# Fitting a minibinder to an archaeal elongation factor-like protein

The surface our binder covers is a set of beta strands bearing aromatic and small side chains, bordered by loops rich in charged residues. It belongs to a translation elongation factor-like protein from Archaea, and the sequence here may be just one domain of it.

The target: MSGEAVGRVFAYFKNVNVAAVELVAPLSVGDRIRITGATTDIEMTVDSMEIDRVPIESATAGQSVGLLVPERVRTNDQVSMA

The starting binder: MSLSKRMYEILEELLEEVEEPLKAEGLGGVYEELKDIVDEYKGMEMSPDEIRTAYKQVKFLYKLNKGDFSEEVIEIFEKKLEEMKEVVEALQ

Backbone model:
Amino acid sequence: MSGEAVGRVFAYFKNVNVAAVELVAPLSVGDRIRITGATTDIEMTVDSMEIDRVPIESATAGQSVGLLVPERVRTNDQVSMA
Amino acid sequence: MSLSKRMYEILEELLEEVEEPLKAEGLGGVYEELKDIVDEYKGMEMSPDEIRTAYKQVKFLYKLNKGDFSEEVIEIFEKKLEEMKEVVEALQ
């Protein structure tokens, strides 16, 4: 479970602290994830997730979701299950 | 013109065309987010993956904010997103 790939960050929107993530595996509100990259290493709980500003409880591979993140992340940062 | 140069031209045109209406509508923050996207590609020879990523980034920004946009801004974004989509399709 830990370390399994979940997705990849393709944008970060600083005014709302939202990371845009393209998923390669299922993700649900409540999951623990780790976001890692050259300048990023954070662990967080998915407290909220959205598609087109609509809150959702879960998403599947192939979907692009907005995640509220505690700090800046970068394009190409990896998202994995913590 | 290479697909990389064409994509950047479209990004730059989008940024230029929406500056005034976004700011007039109180959406200067969205303009800043778009500018940040466009600036990351300045002077870059984009790979096919980077071209696809630029399209996804602008599309996501648009979808995230379109409910707040005027018809003028919507028309500009949709025109430019279609132009970007054509560049992405040309990569095939």

This 92-residue minibinder meets the target through helices 2 and 3. Each design below mutates the current lead, the best binder so far, and is compared with it. Every structure, gain, loss and tie is a computational estimate, not a measurement.

## 1. L64M/L91A

Is L64M/L91A predicted to improve on the starting binder? Yes, by a wide margin, so it becomes the current lead.

On helix 3, Met64 packs against the target's Phe13 as leucine did, though without the backbone hydrogen bond to target Arg53. The binder's Phe60 also now reaches target Gly66. Flexible methionine may let the helix settle more snugly, but the helix 4 mutation shares the result, even though neither Leu91 nor Ala91 makes steady contact.

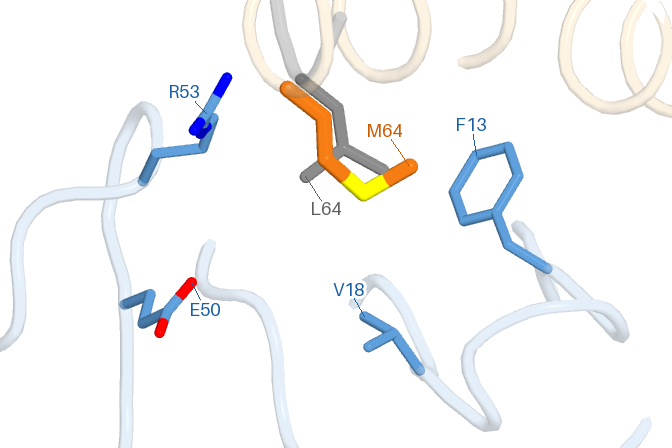
L64M, with the old side chain in gray, the new one in orange, and target residues including Phe13 and Arg53 in blue. In every panel, a dashed line is a polar contact in that particular model; some don't hold up in repeat predictions, and the text doesn't count them.

## 2. T53S/Q57S

Should T53S/Q57S bind better, worse or the same? Much worse, the prediction says.

The binder's Gln57 packs on target Phe10 and hydrogen bonds to its backbone, whereas the shorter serine only grazes the area. Also on helix 3, Ser53 gains a hydrogen bond to target Arg8, while binder Gly29 loses one to target Asn15. Lost reach at 57 is a plausible cause, though the pair cannot be separated.

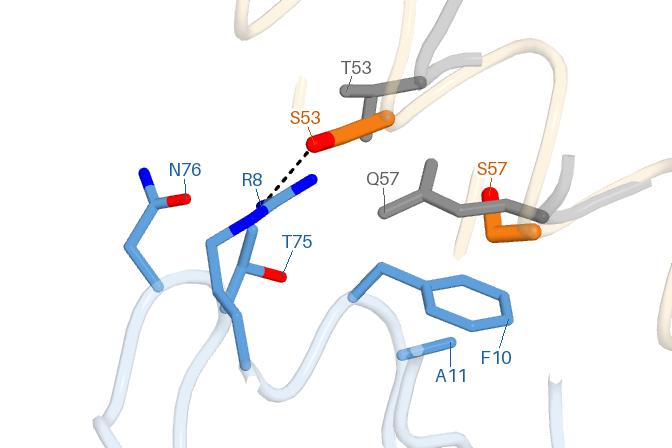
T53S/Q57S beside target Arg8, Phe10 and Ala11.

## 3. E40D/Q57H/L61E/D68T

Would E40D/Q57H/L61E/D68T lose grip on the target? Yes, its predicted grip loosens sharply.

No reliable bound structure emerges. In the current lead, Glu40 has no steady contact, but Gln57 holds target Phe10, Leu61 rests on target Phe13, and Asp68 forms a salt bridge with target Arg53. A charge at 61 could be costly against an aromatic ring, though it is only one suspect.

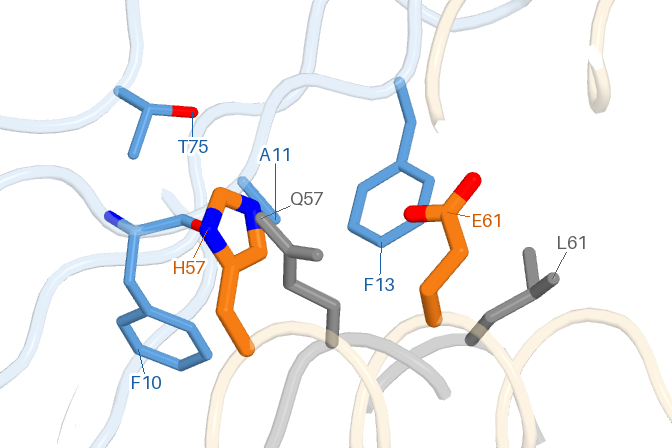
Q57H and L61E near target Phe10, Ala11 and Phe13.

## 4. Q57M

Does Q57M promise an improvement? No, it is a large predicted step backward.

The binder's Met57 packs on target Phe10 and Ala11, but has no amide to hydrogen bond with the Phe10 backbone. Since the side chains are similar in length, this lone mutation suggests that the polar tip matters.

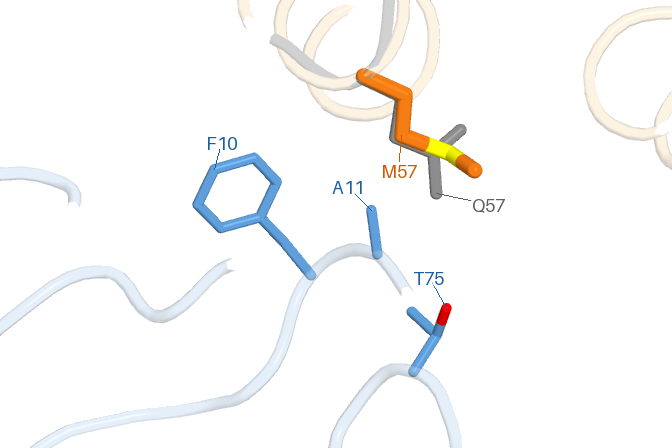
Q57M with target Phe10, Ala11 and Thr75.

## 5. E33L/F60Q

Is E33L/F60Q better, worse or level with the current lead? It is predicted to be far worse.

The new complex is too uncertain to read, but we know what is replaced. On helix 2, Glu33 hydrogen bonds to the backbone of target Lys14 and Asn15, which a leucine side chain cannot do. On helix 3, Phe60 lies across the target's Phe10, Phe13, Ala20 and Ser64 to Gly66, a largely nonpolar bed likely to suit glutamine poorly. Either loss might be enough.

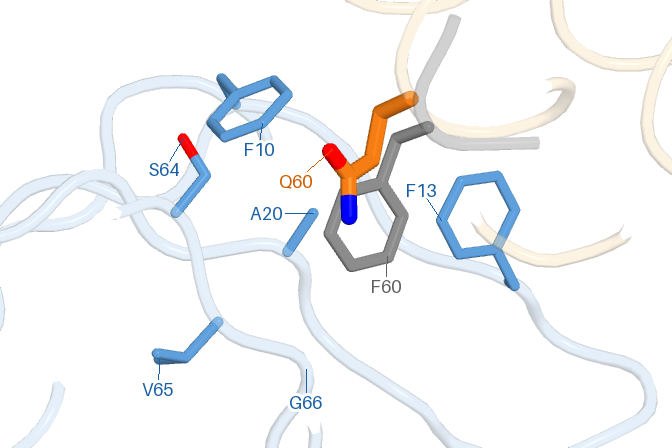
F60Q amid target Phe10, Phe13, Ala20 and Val65.

## 6. D36E/K56N/L61I/K63L

Would D36E/K56N/L61I/K63L loosen the binder's hold? Yes, the expected hold is far weaker.

In the current lead, Asp36 and Lys56 form salt bridges with target Lys14 and Glu22 respectively, Leu61 touches target Phe13, and Lys63 lies against target Asp52. With all of them changed and no trustworthy placement of the binder, the blame cannot be assigned.

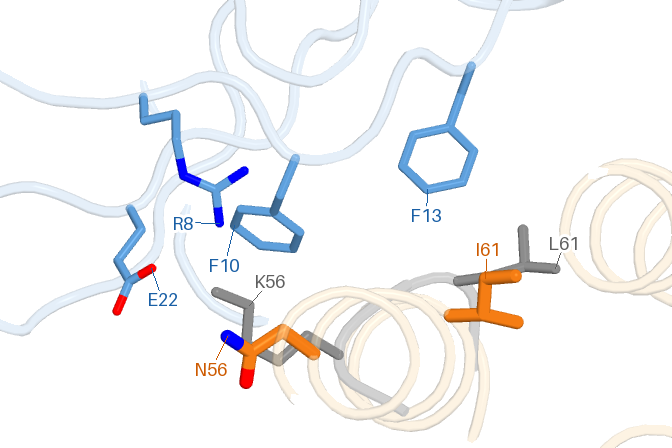
K56N and L61I near target Phe10, Phe13 and Glu22.

## 7. K56R/K63E

Is K56R/K63E a predicted advance? No, it is a step backward.

The binder's Arg56 keeps lysine's packing on target Phe10 and its salt bridge to Glu22, while lying near the positive target Arg8. Binder Glu63 still packs on target Asp52, but now pairs negative with negative. Repulsion may contribute, and a new salt bridge from binder Glu33 to target Lys14 does not rescue the design.

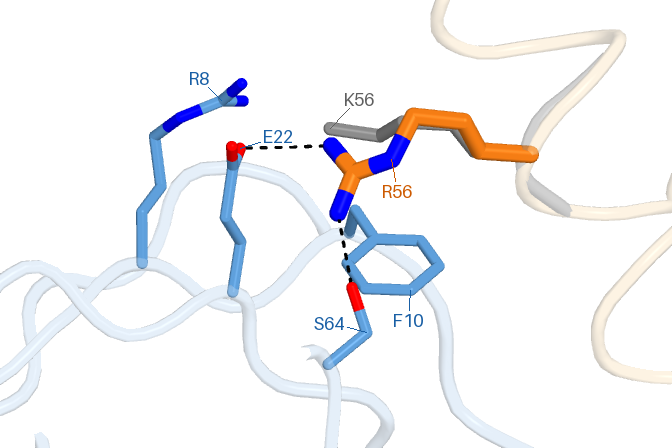
K56R among target Arg8, Phe10 and Glu22.

## 8. F60L

Does F60L come out better, worse or the same? Far worse in predicted binding.

Leucine is still hydrophobic, yet this one change leaves no credible bound arrangement. The binder's Phe60 spans the target's strands from Phe10 and Phe13 to Gly66, and a smaller, branched side chain probably cannot cover them as a flat ring does.

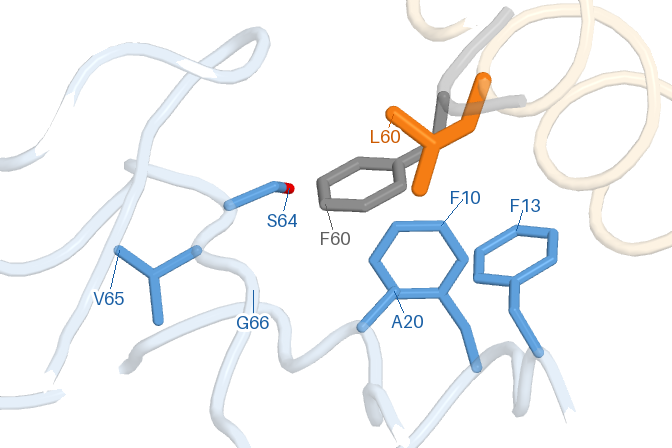
F60L against target Phe10, Phe13, Ala20 and Gly66.

## 9. K56Y/K63S

Would K56Y/K63S cost the binder its grip? Yes, the modelled grip weakens greatly.

The binder's Tyr56 stays on target Phe10 without the salt bridge to Glu22, and Ser63 only brushes target Asp52. Binder Arg52 also ends up near the like-charged target Arg8. A rigid ring may fit poorly at 56, but these contacts do not single out a cause.

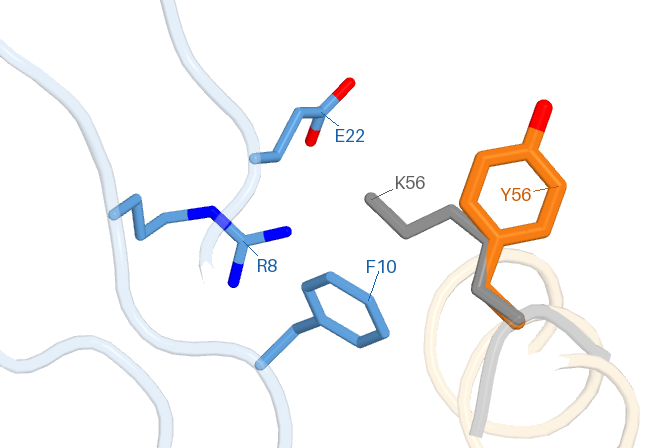
K56Y beside target Arg8, Phe10 and Glu22.

## 10. F60Y

Is F60Y expected to beat the current lead? No, it falls behind.

The binder's Tyr60 keeps the ring against target Phe10, Phe13 and Ala20, and adds a hydrogen bond to the Gly66 backbone. However, the packing on target Ser64, Val65 and Gly66 disappears. The hydroxyl seems to cost more in fit than its bond repays.

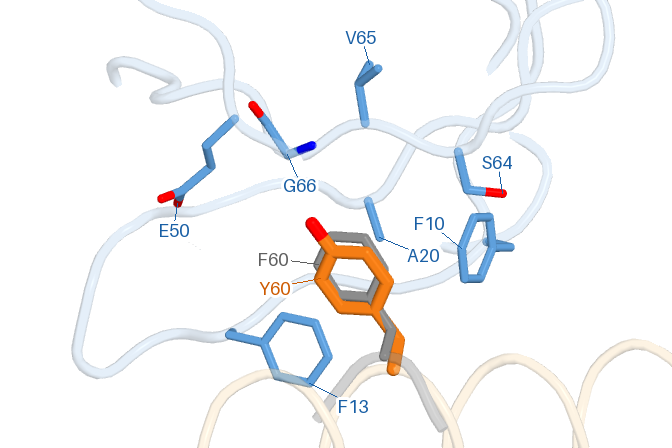
F60Y with target Phe10, Phe13, Ala20 and Gly66.

## 11. M64Q

Will M64Q bind better, worse or about as well? The prediction is much worse.

Where the binder's Met64 rests on target Phe13, glutamine instead packs on target Asp52 and Arg53 and hydrogen bonds to their backbone. Binder Phe60 loses target Gly66, and helix 2 loses some contact with target Asn15. Nonpolar cover for Phe13 appears to be worth more than new polar bonds to the loop.

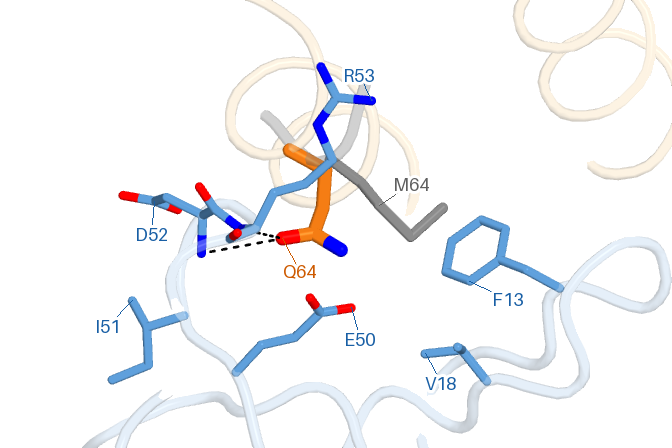
M64Q near target Phe13, Asp52 and Arg53.

## 12. K56Y/Q57S

Would K56Y/Q57S weaken the hold? Yes, severely, according to the prediction.

Both mutations replace helix 3 residues that lie on target Phe10, and no dependable complex results. Each has appeared in another poor pairing, but neither is tested alone. Serine's likely inability to reach the Phe10 backbone fits the earlier results at 57.

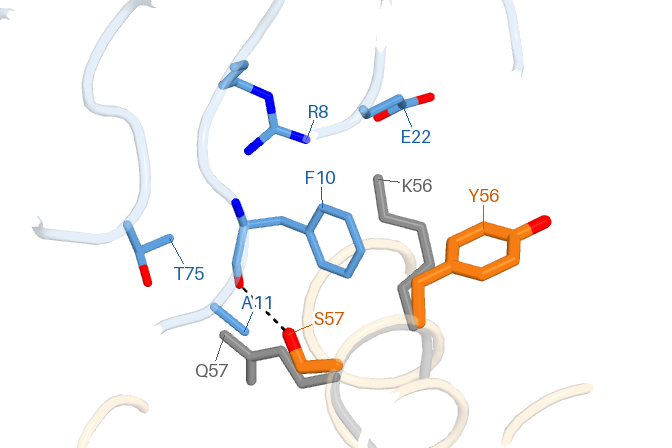
K56Y/Q57S around target Phe10, Ala11 and Glu22.

## 13. E33D

Is E33D a predicted improvement? Yes, and it becomes the current lead.

The binder's Asp33 does what glutamate did, packing on target Phe13 and Asn15 and hydrogen bonding to the backbone of Lys14 and Asn15. Binder Gln57 gains contact with target Ala11, while Gly29 loses its bond to target Asn15. A shorter acid may hold the loop with less flexibility to give up, though the contacts alone do not explain the gain.

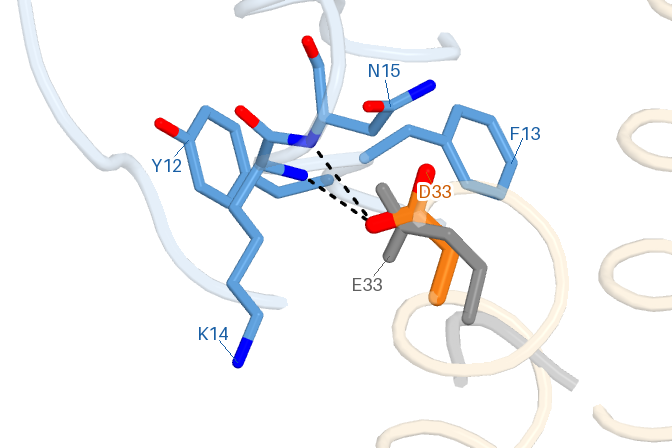
E33D beside target Phe13, Lys14 and Asn15.

## 14. E40Y/F60M/K63R/D68S

Is E40Y/F60M/K63R/D68S better, worse or unchanged? Its predicted binding is worse.

The binder's Arg63 gains a salt bridge to target Asp52, but Ser68 gives up the one to target Arg53. Met60 keeps much of phenylalanine's packing while missing target Ser64 and Gly66, and Tyr40 loses glutamate's faint touch on target Thr75. The new charge pair apparently cannot offset the combined losses.

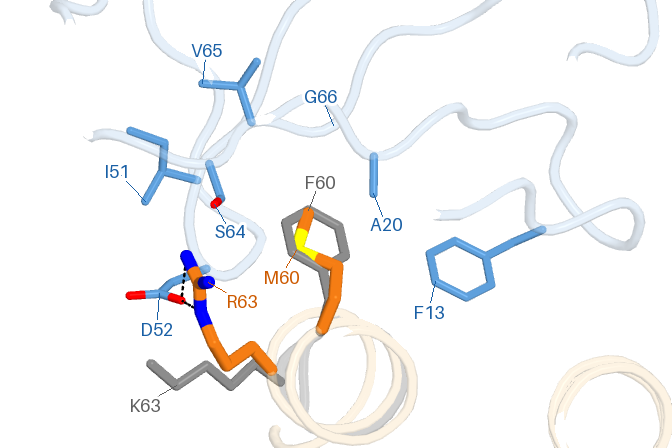
F60M and K63R with target Phe13, Ala20, Asp52 and Val65.

## 15. L61F

Would L61F lose grip? Yes, its modelled grip loosens.

The binder's Phe61 packs on target Phe13 just as leucine does, but its neighbors suffer: Gln57 leaves target Ala11 and Phe60 leaves target Gly66. The larger ring may prop helix 3 away from the strands.

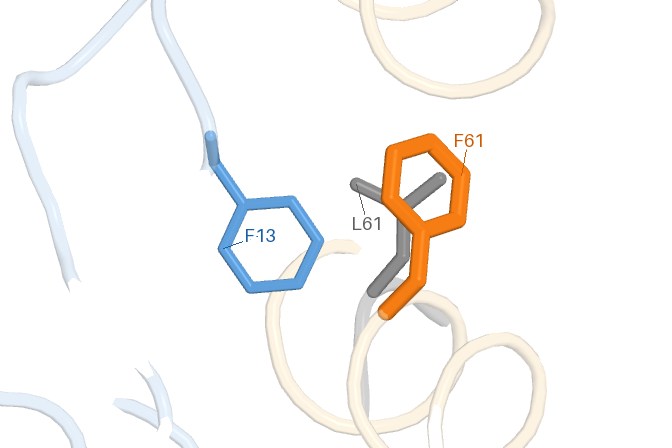
L61F next to target Phe13.

## 16. K56M

Does K56M improve the predicted binding? No, it is roughly equal, so the current lead keeps Lys56.

The binder's Met56 packs on target Phe10 and Glu22. It gives up lysine's salt bridge to Glu22, but also sheds a positive charge that, in the current lead, sits close to target Arg8. Meanwhile, binder Arg52 takes over the bridge. These effects may cancel, suggesting that the charge at 56 is dispensable.

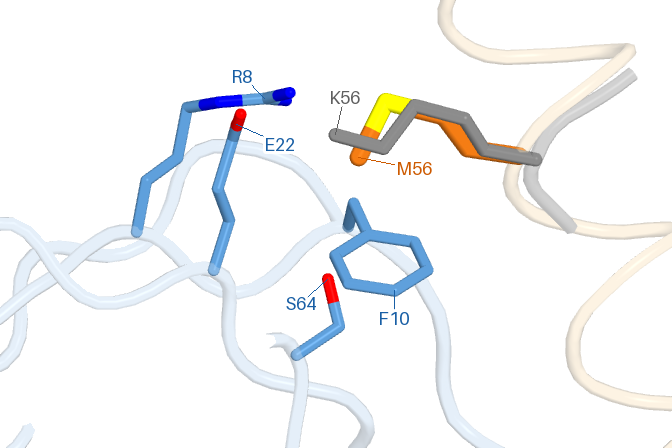
K56M among target Arg8, Phe10 and Glu22.

## 17. Y41W/K63G/G67Q/E82K

Does Y41W/K63G/G67Q/E82K fare better, worse or the same? Better in the prediction, and all four mutations carry forward.

On helix 3, Gly63 almost abandons lysine's contact with target Asp52, while Gln67 newly brushes target Arg53. Positions 41 and 82, on helices 2 and 4, have no steady target contact before or after. Binder Glu40 gains a hydrogen bond to target Thr75, perhaps through a small shift of helix 2, but no single mutation can take the credit.

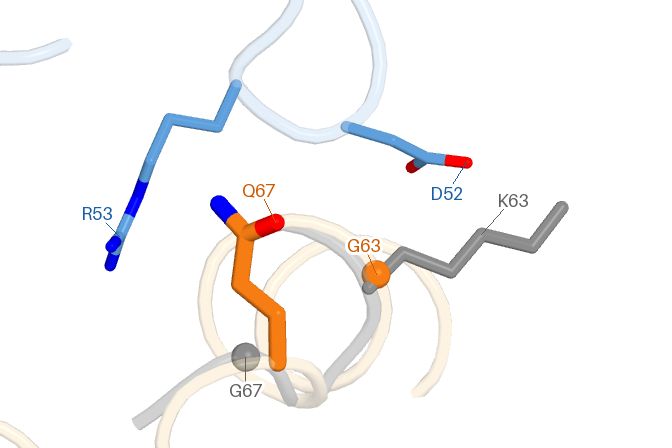
K63G and G67Q beside target Asp52 and Arg53.

## 18. Q57F

Would Q57F slacken the grip? Yes, the predicted loss is large.

The binder's Gln57 now hydrogen bonds to both target Thr75 and the Phe10 backbone. Phenylalanine can do neither, and packs on target Ala11 and Phe13 instead. Binder Glu40 also loses its bond to target Thr75. As with methionine, nonpolar contact seems a poor substitute for the amide.

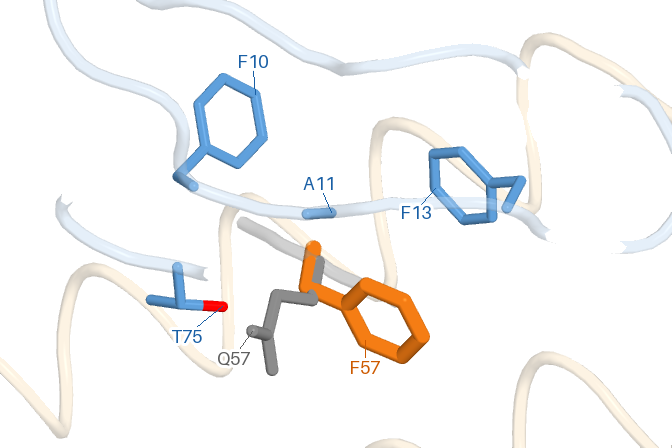
Q57F with target Phe10, Ala11, Phe13 and Thr75.

## What this target wants

The best binder is design 17, predicted to bind far better than the start and with a confidently modelled interface. It carries E33D/Y41W/K63G/L64M/G67Q/E82K/L91A.

Its sequence: MSLSKRMYEILEELLEEVEEPLKAEGLGGVYEDLKDIVDEWKGMEMSPDEIRTAYKQVKFLYGMNKQDFSEEVIEIFEKKLKEMKEVVEAAQ

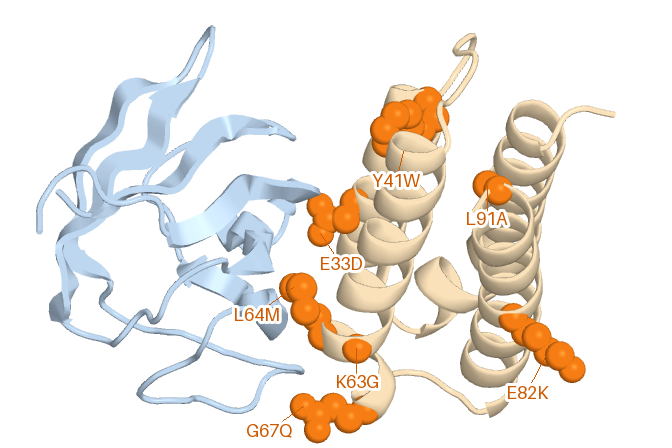
The whole final complex, with the target in pale blue, the binder in pale orange, and side chains that differ from the start as orange spheres.

The predictions favor a close-fitting nonpolar center on helix 3. Phenylalanine at 60 covers the target's strands, with leucine at 61 and methionine at 64 against target Phe13. Beside them, glutamine at 57 supplies hydrogen bonds to target Thr75 and the Phe10 backbone. Position 56 accepts lysine or methionine, both long and flexible, against target Phe10, while 63 can do without a side chain, at least alongside the other mutations of design 17.

At the rim, the predictions favor aspartate over glutamate at 33, bonding to the backbone of target Lys14 and Asn15. The best design also pairs binder Asp36 with target Lys14 and Arg72, Glu40 with target Thr75, and Asp68 with target Arg53, though none of these is tested alone.

The clearest things to avoid, by these predictions, are a nonpolar residue at 57, leucine or tyrosine at 60, a bulky ring at 61 and glutamine at 64. On this surface, an extra hydrogen bond does not appear to repay lost packing at the center.